# Designing a minibinder for a quercetin dioxygenase-like cupin

The target is a quercetin dioxygenase-like cupin family protein from Thermodesulfitimonas autotrophica.

Target sequence: MFVGHVREKEEATVNLPGAAGVTKQSLIGPAEGWAGWVMRQFTLAPGGFTPRHQHPWPHINYVVAGAGQLYLEAQEYQLEPGTIAYIPGGAEHQFLNTGTKALIFLCIVPEEGDK

Starting binder sequence: MREKVVEAFEKAKSPDDVIARLKRLARETGVRESLILNMAYWYARDRGDPNAEKYEEAMEEAAEREYR

Structure prediction before any mutation:
Amino acid sequence: MFVGHVREKEEATVNLPGAAGVTKQSLIGPAEGWAGWVMRQFTLAPGGFTPRHQHPWPHINYVVAGAGQLYLEAQEYQLEPGTIAYIPGGAEHQFLNTGTKALIFLCIVPEEGDK
Amino acid sequence: MREKVVEAFEKAKSPDDVIARLKRLARETGVRESLILNMAYWYARDRGDPNAEKYEEAMEEAAEREYR
Repeated sequence: MFVGHVREKEEATVNLPGAAGVTKQSLIGPAEGWAGWVMRQFTLAPGGFTPRHQHPWPHINYVVAGAGQLYLEAQEYQLEPGTIAYIPGGAEHQFLNTGTKALIFLCIVPEEGDK
Repeated sequence: MREKVVEAFEKAKSPDDVIARLKRLARETGVRESLILNMAYWYARDRGDPNAEKYEEAMEEAAEREYR
């Protein structure tokens, strides 16, 4: 069992091609006792963006704070706190922070997607 | 923002002119140059533009300045 706070989790820069202004924290996964899955938190600085890409595993997203856009399969969705998304395996997507505040969202993936 | 990126391509005389117009757009709007250039890169790539790599390189240069 585990109870903690995100400030206890190390924040790492995402150094992927096609990304800018992105950090990640692994929050809860197998190390905390949850087998098979990992919950991560992403923080995009103002003007930050994840790569526009696809991967075989799905993920679930929940927007914690800020605003921005989600590109998903050639459509654009506006993001605000409380936005939820299910992005299936193989779907092309990108998160973009077009605003002036940090965009913060959760991302739950299978273990094989936590890289 | 997407509409303004598209407009830059429509009015520009060259790939360098696209980049200059998008840098001006960043200054006028306060939106990060690297984000605008990322949008330009994908707009160009989705259309099969042979110059798409120029926008990717410009985006990477901007990001390096902005986050270092």

Every structure and binding outcome described here is a computed prediction, not a measurement.

## Around the target's Phe49 and Ala20

In the starting design, our first reference, binder Leu35 rests against the target's Gly47, Phe49, Leu96 and Thr98. What happens on changing leucine 35 to glutamine? Predicted affinity falls. Gln35 hydrogen-bonds to the target backbone at Gly47 and Asn97 but leaves Leu96 and Thr98. The new bonds probably cannot repay that lost packing.

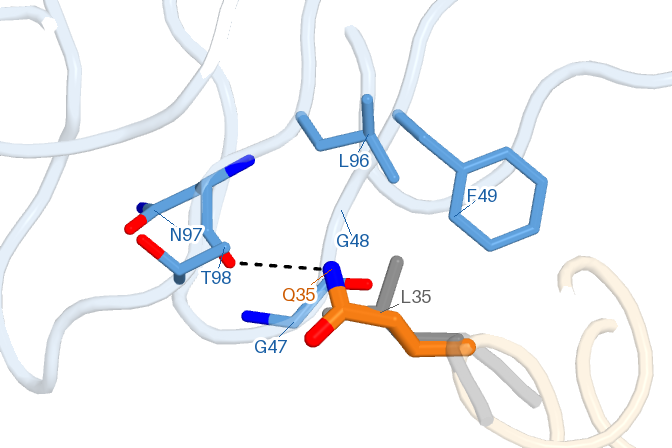
Leucine 35 to glutamine near target Gly47, Phe49, Leu96 and Asn97, with the old side chain gray, the new one orange and target residues blue. Each close-up shows one of several predicted models, with close polar atoms joined by dashes; the text follows the consensus of the predictions, so the two can differ.

Binder Tyr67, in the tail, lies against the target's loop residues Ala20 and Gly21. How does tyrosine 67 to glutamate fare? The edit is predicted to be harmless, though no gain. Glu67 makes no lasting target contact, which suggests the tyrosine contributes little.

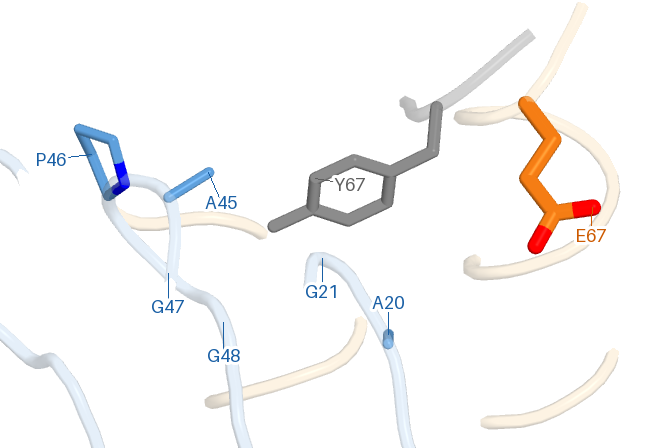
Tyrosine 67 to glutamate beside target Ala20 and Gly21.

Would tyrosine 67 to histidine, a smaller ring against the same two residues, be different? Predicted affinity again holds about level. His67 only grazes Ala20 and Gly21, another sign that this contact is dispensable.

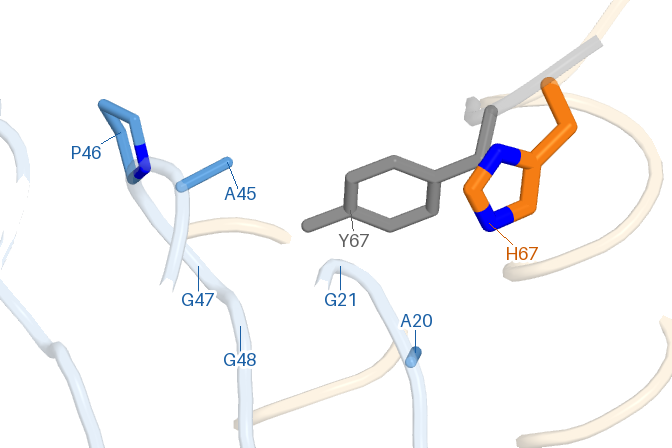
Tyrosine 67 to histidine near target Ala20, Gly21 and Gly47.

What about more bulk on the patch that binder Leu35 covers, with leucine 35 to tryptophan? This is predicted to be harmful. Trp35 touches the target's Phe49, Gln94 and Leu96 but gives up Gly47 and Thr98. The binder gains contacts at target Gly18 and Ala20, while its Asn38 loses a hydrogen bond to Gln94. The large ring seems to shift the binder's seating.

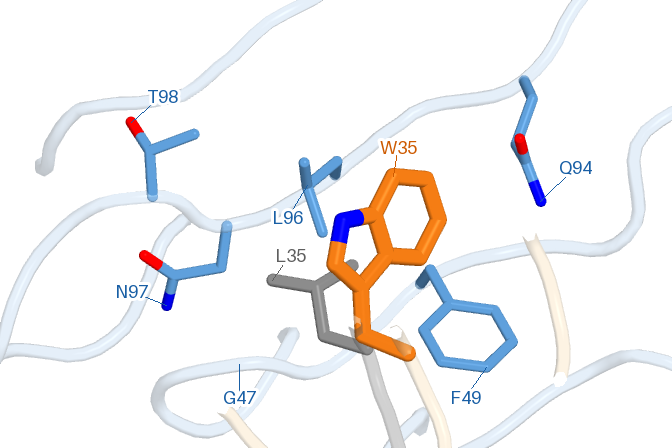
Leucine 35 to tryptophan among target Phe49, Gln94 and Leu96.

How does a single ring suit that patch, with leucine 35 to phenylalanine? Predicted affinity stays about the same. Phe35 keeps the target's Gly47, Leu96 and Thr98, though not Phe49. The Asn38 bond to target Gln94 disappears here too, and the binder picks up Gly18, so gains and losses may cancel.

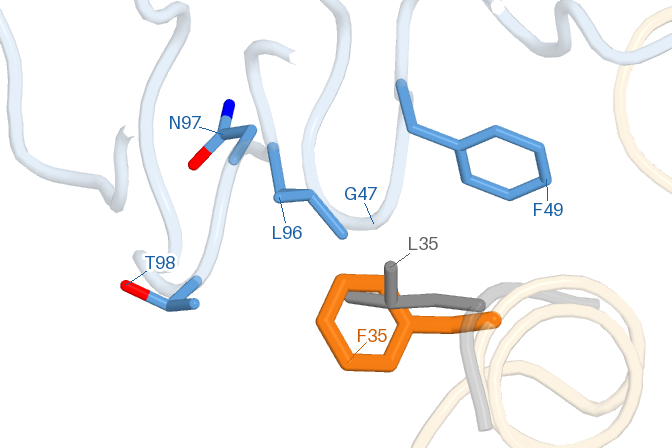
Leucine 35 to phenylalanine near target Gly47, Leu96 and Thr98.

And if a charge meets target Phe49 and Leu96, through leucine 35 to arginine? Predicted affinity falls sharply, and the binder has no reliable placement. Burying a charge against these nonpolar side chains is probably costly.

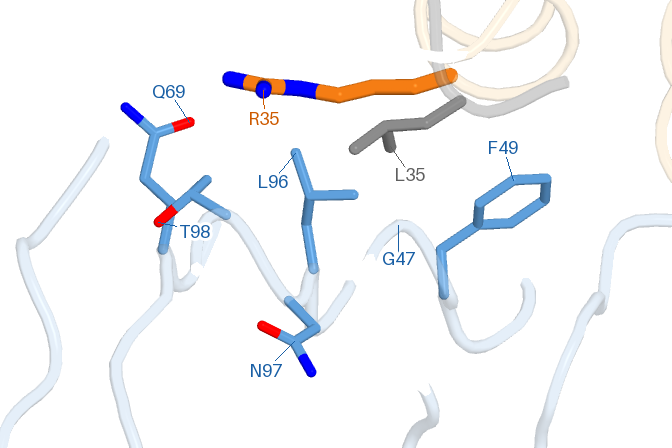
Leucine 35 to arginine with target Phe49, Gln69 and Leu96.

## From the target's Arg52 across the site

Binder Asp46, on the third helix, forms a salt bridge with the target's Arg52. What follows from aspartate 46 to tyrosine? The edit is predicted to be very harmful, leaving the complex without a dependable arrangement. Tyrosine removes the negative charge and adds bulk, and either could be responsible.

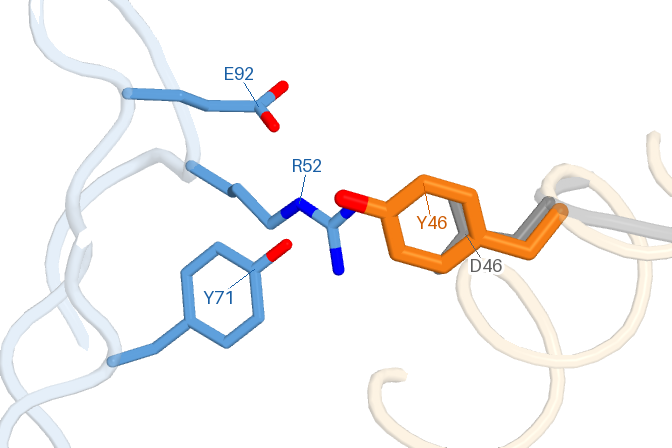
Aspartate 46 to tyrosine, overlaid on the reference pose, near target Arg52, Tyr71 and Glu92.

Back at the binder's contact with Gly47, Phe49, Leu96 and Thr98, what does leucine 35 to isoleucine do? Predicted affinity drops steeply, and no trustworthy binding mode emerges. Isoleucine has the same atoms as leucine but branches next to the backbone, which may suit both the helix and the patch poorly.

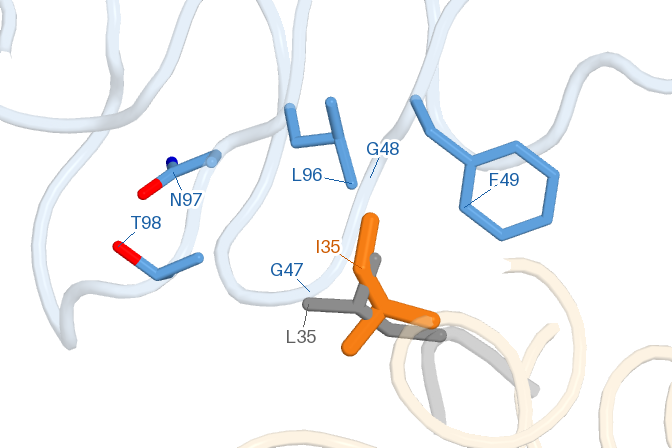
Leucine 35 to isoleucine near target Gly47, Phe49, Leu96 and Thr98.

How does the shorter leucine 35 to valine do on the same surface? It too is predicted to be very harmful, with the binder's position left uncertain. Valine shares isoleucine's early branch and has less reach, so shape appears to matter as well as hydrophobicity.

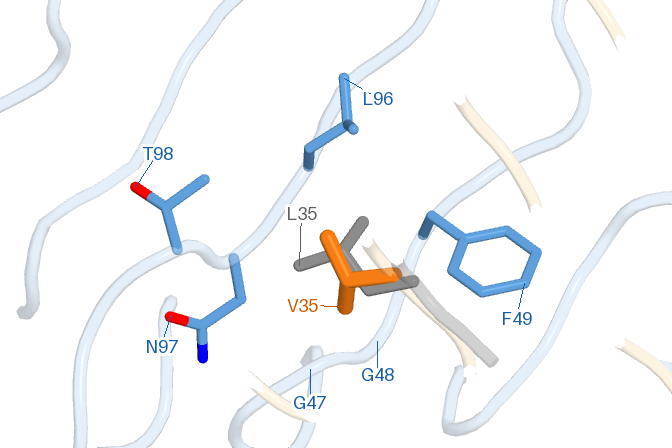
Leucine 35 to valine with target Phe49, Leu96 and Thr98.

With binder Tyr67 still against target Ala20 and Gly21, what comes of tyrosine 67 to phenylalanine? Predicted affinity rises, and this design becomes the reference. Phe67 keeps both contacts and adds the target's Gly47, while binder Met39 now reaches Leu96. Without its hydroxyl, the ring may settle more easily against these small loop residues.

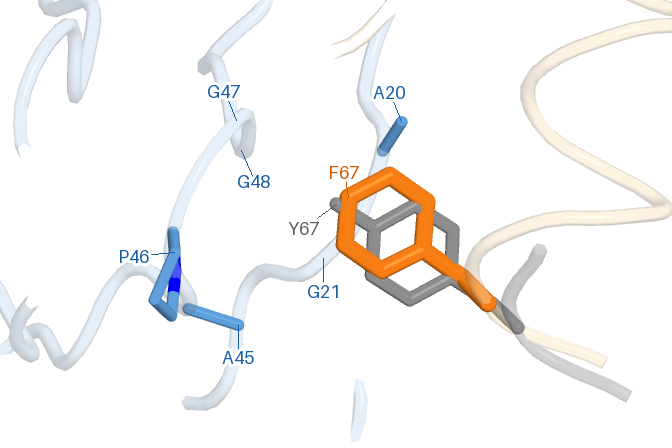
Tyrosine 67 to phenylalanine near target Ala20, Gly21 and Gly47.

Binder Asn38 leans on the target's Phe49 and hydrogen-bonds to Gln94. What is the effect of asparagine 38 to methionine? Predicted affinity falls a long way, and no credible complex forms. Methionine lacks the bonding amide, but the Phe35 design loses that bond without harm, so the longer side chain may also fit badly.

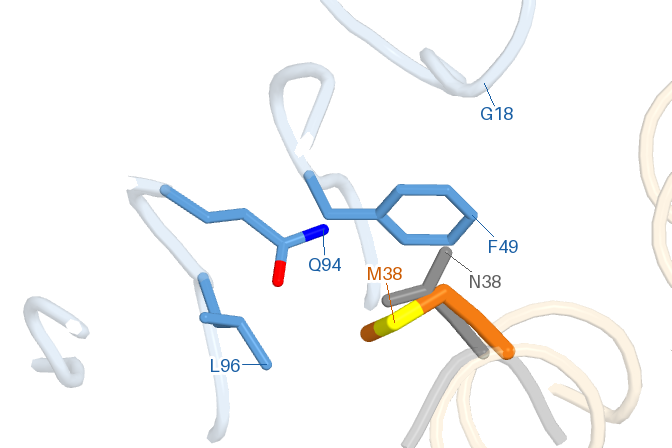
Asparagine 38 to methionine near target Phe49, Gln94 and Leu96.

## Charged positions at and away from the interface

Binder Glu10, on the first helix, has no stable contact with the target. Does reversing its charge, glutamate 10 to lysine, matter? The edit is predicted to be harmless and is not kept. Lys10 makes no contact either, so the charge is probably too distant to count.

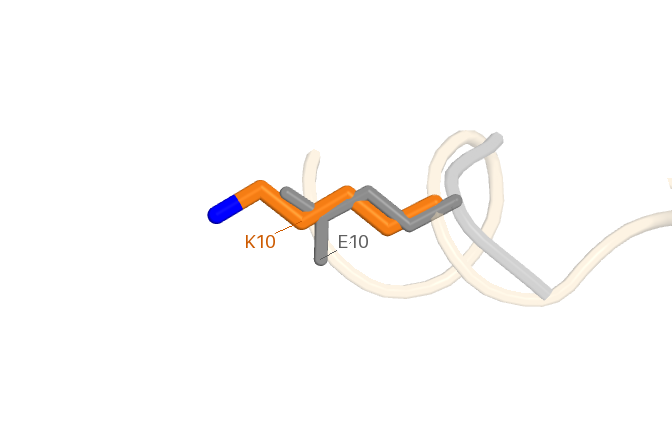
Glutamate 10 to lysine, with no target residue close enough to draw.

Binder Arg32, in a loop, touches the target's Gly47. What does arginine 32 to lysine bring? It is predicted to be helpful, giving a new reference that also carries Phe67. Lys32 still touches Gly47, and binder Leu35 loses a contact with target Asn97. These contacts do not explain the gain.

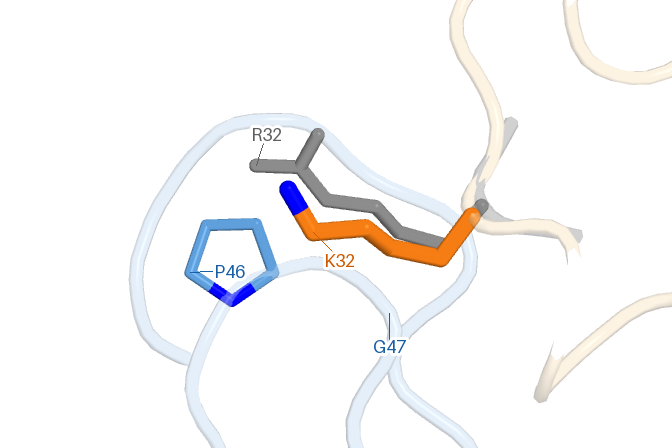
Arginine 32 to lysine beside target Pro46 and Gly47.

Binder Glu57, on the fourth helix, makes no regular target contact. What of glutamate 57 to lysine? Predicted affinity is essentially unchanged, and the reference stands. Lys57 also stays clear of the target, which likely explains the indifference.

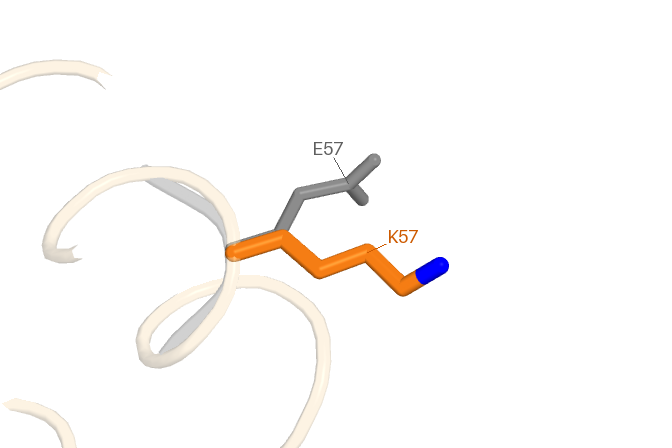
Glutamate 57 to lysine, with no target residue within drawing range.

At the salt bridge between binder Asp46 and target Arg52, how does aspartate 46 to alanine turn out? Predicted affinity falls heavily, and the binder cannot be placed with confidence. Since a small replacement suffers as a large one does, the missing charge is the likeliest cause.

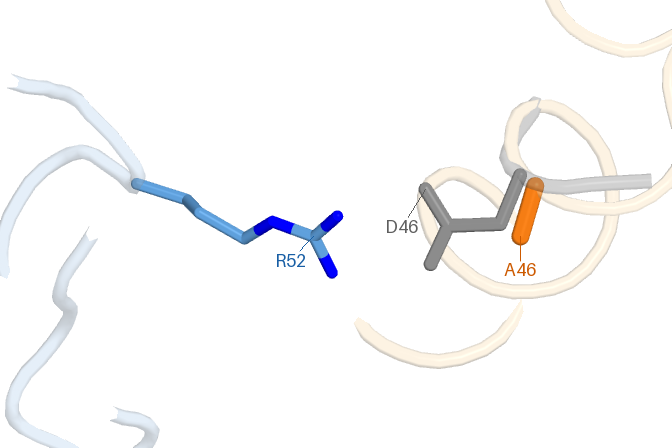
Aspartate 46 to alanine, overlaid on the reference pose, beside target Arg52.

## The target's Phe49 and neighbouring loops

Binder Ser34, on the third helix, sits against the target's Phe49. What happens with serine 34 to alanine? Predicted affinity rises, and Ala34 joins Lys32 and Phe67 in the reference. Alanine keeps the Phe49 contact, and binder Lys32 gains a hydrogen bond to the backbone of target Pro46. Removing a polar hydroxyl from beside the aromatic ring may be what helps.

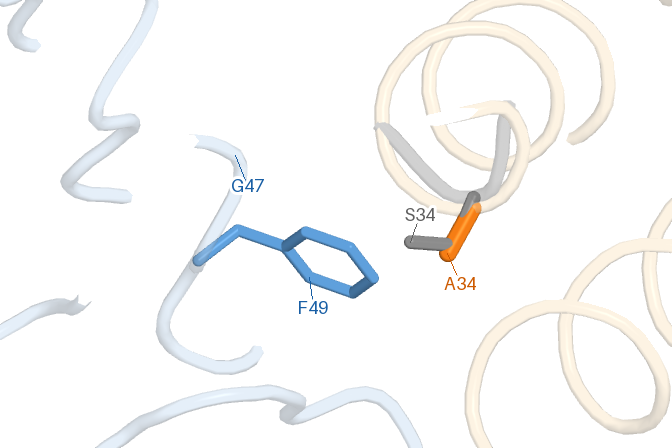
Serine 34 to alanine near target Gly47 and Phe49.

Binder Ala34 now meets Phe49 with just a methyl group. What if that goes, in alanine 34 to glycine? The edit is predicted to be harmless but is not adopted. Gly34 hardly reaches Phe49, and the binder's Lys32 and Arg2 lose their links to target Pro46 and Glu76, respectively. This suggests that shedding the hydroxyl matters more than having the methyl.

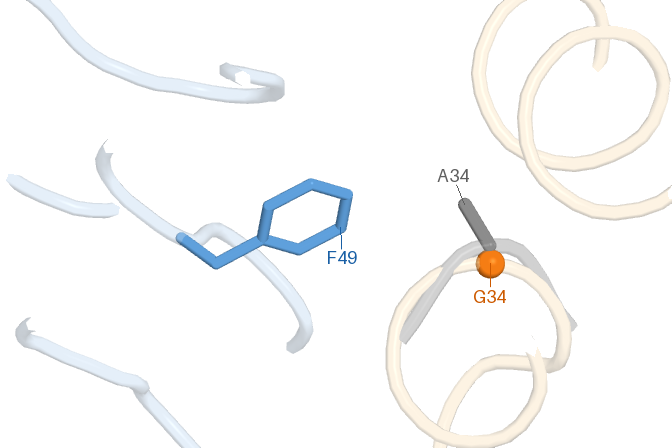
Alanine 34 to glycine beside target Phe49.

Binder Phe67 by now lies along the target's Ala20, Gly21, Gly47 and Gly48. What does the reversal, phenylalanine 67 to tyrosine, do here? Predicted affinity hardly moves, and Phe67 stays. Tyr67 touches Ala20, Gly21 and Ala45 and hydrogen-bonds to the target backbone at Pro46, Gly47 and Gly48, while binder Lys32 loses its Pro46 bond. The new bonds may offset the hydroxyl's cost, so phenylalanine's advantage seems to depend on context.

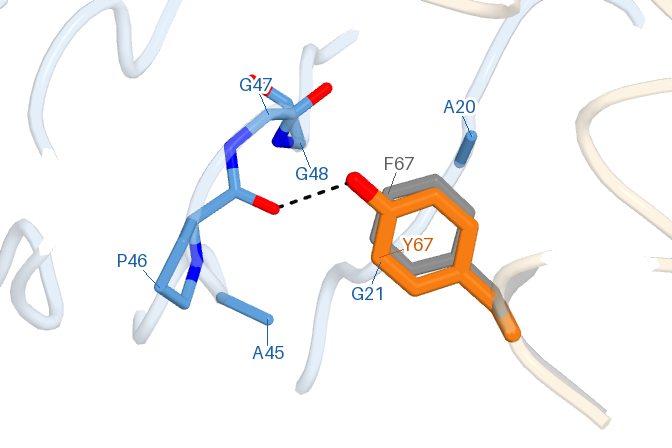
Phenylalanine 67 to tyrosine near target Ala20, Gly21, Pro46, Gly47 and Gly48.

## What this target asks of a binder

The best design combines Lys32, Ala34 and Phe67. Its predicted affinity is far above that of the start, and its interface is modelled with confidence.

Final binder sequence: MREKVVEAFEKAKSPDDVIARLKRLARETGVKEALILNMAYWYARDRGDPNAEKYEEAMEEAAEREFR

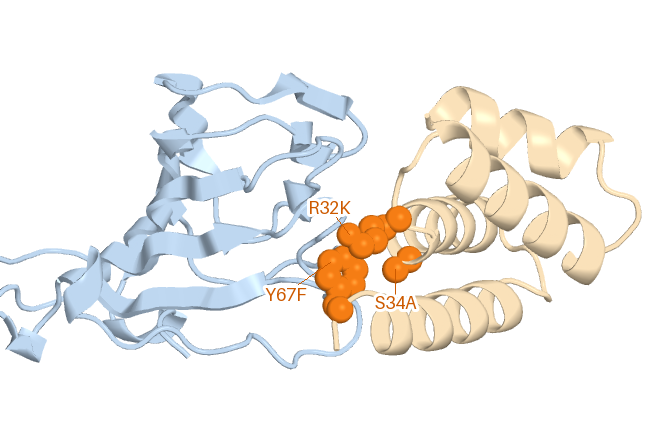
The final complex, with the target pale blue, the binder pale orange and side chains that differ from the start as orange spheres.

The predictions favor an interface carried by the binder's third helix. Position 35 needs a medium-sized nonpolar side chain, leucine or phenylalanine, on the target patch around Gly47, Leu96 and Thr98. Asn38 is best kept beside target Phe49 and Gln94, and Asp46 opposite target Arg52. Binder Trp42 and Met59 also touch Arg52 and Phe49, respectively, but are untested.

Around this core, the predictions favor alanine or glycine at binder position 34 and lysine over arginine at 32. Phenylalanine is a reasonable choice at the tolerant position 67, and charge reversals at 10 and 57 make little difference. They disfavor polar, charged, beta-branched or very bulky side chains at 35, methionine at 38, and losing the negative charge at 46.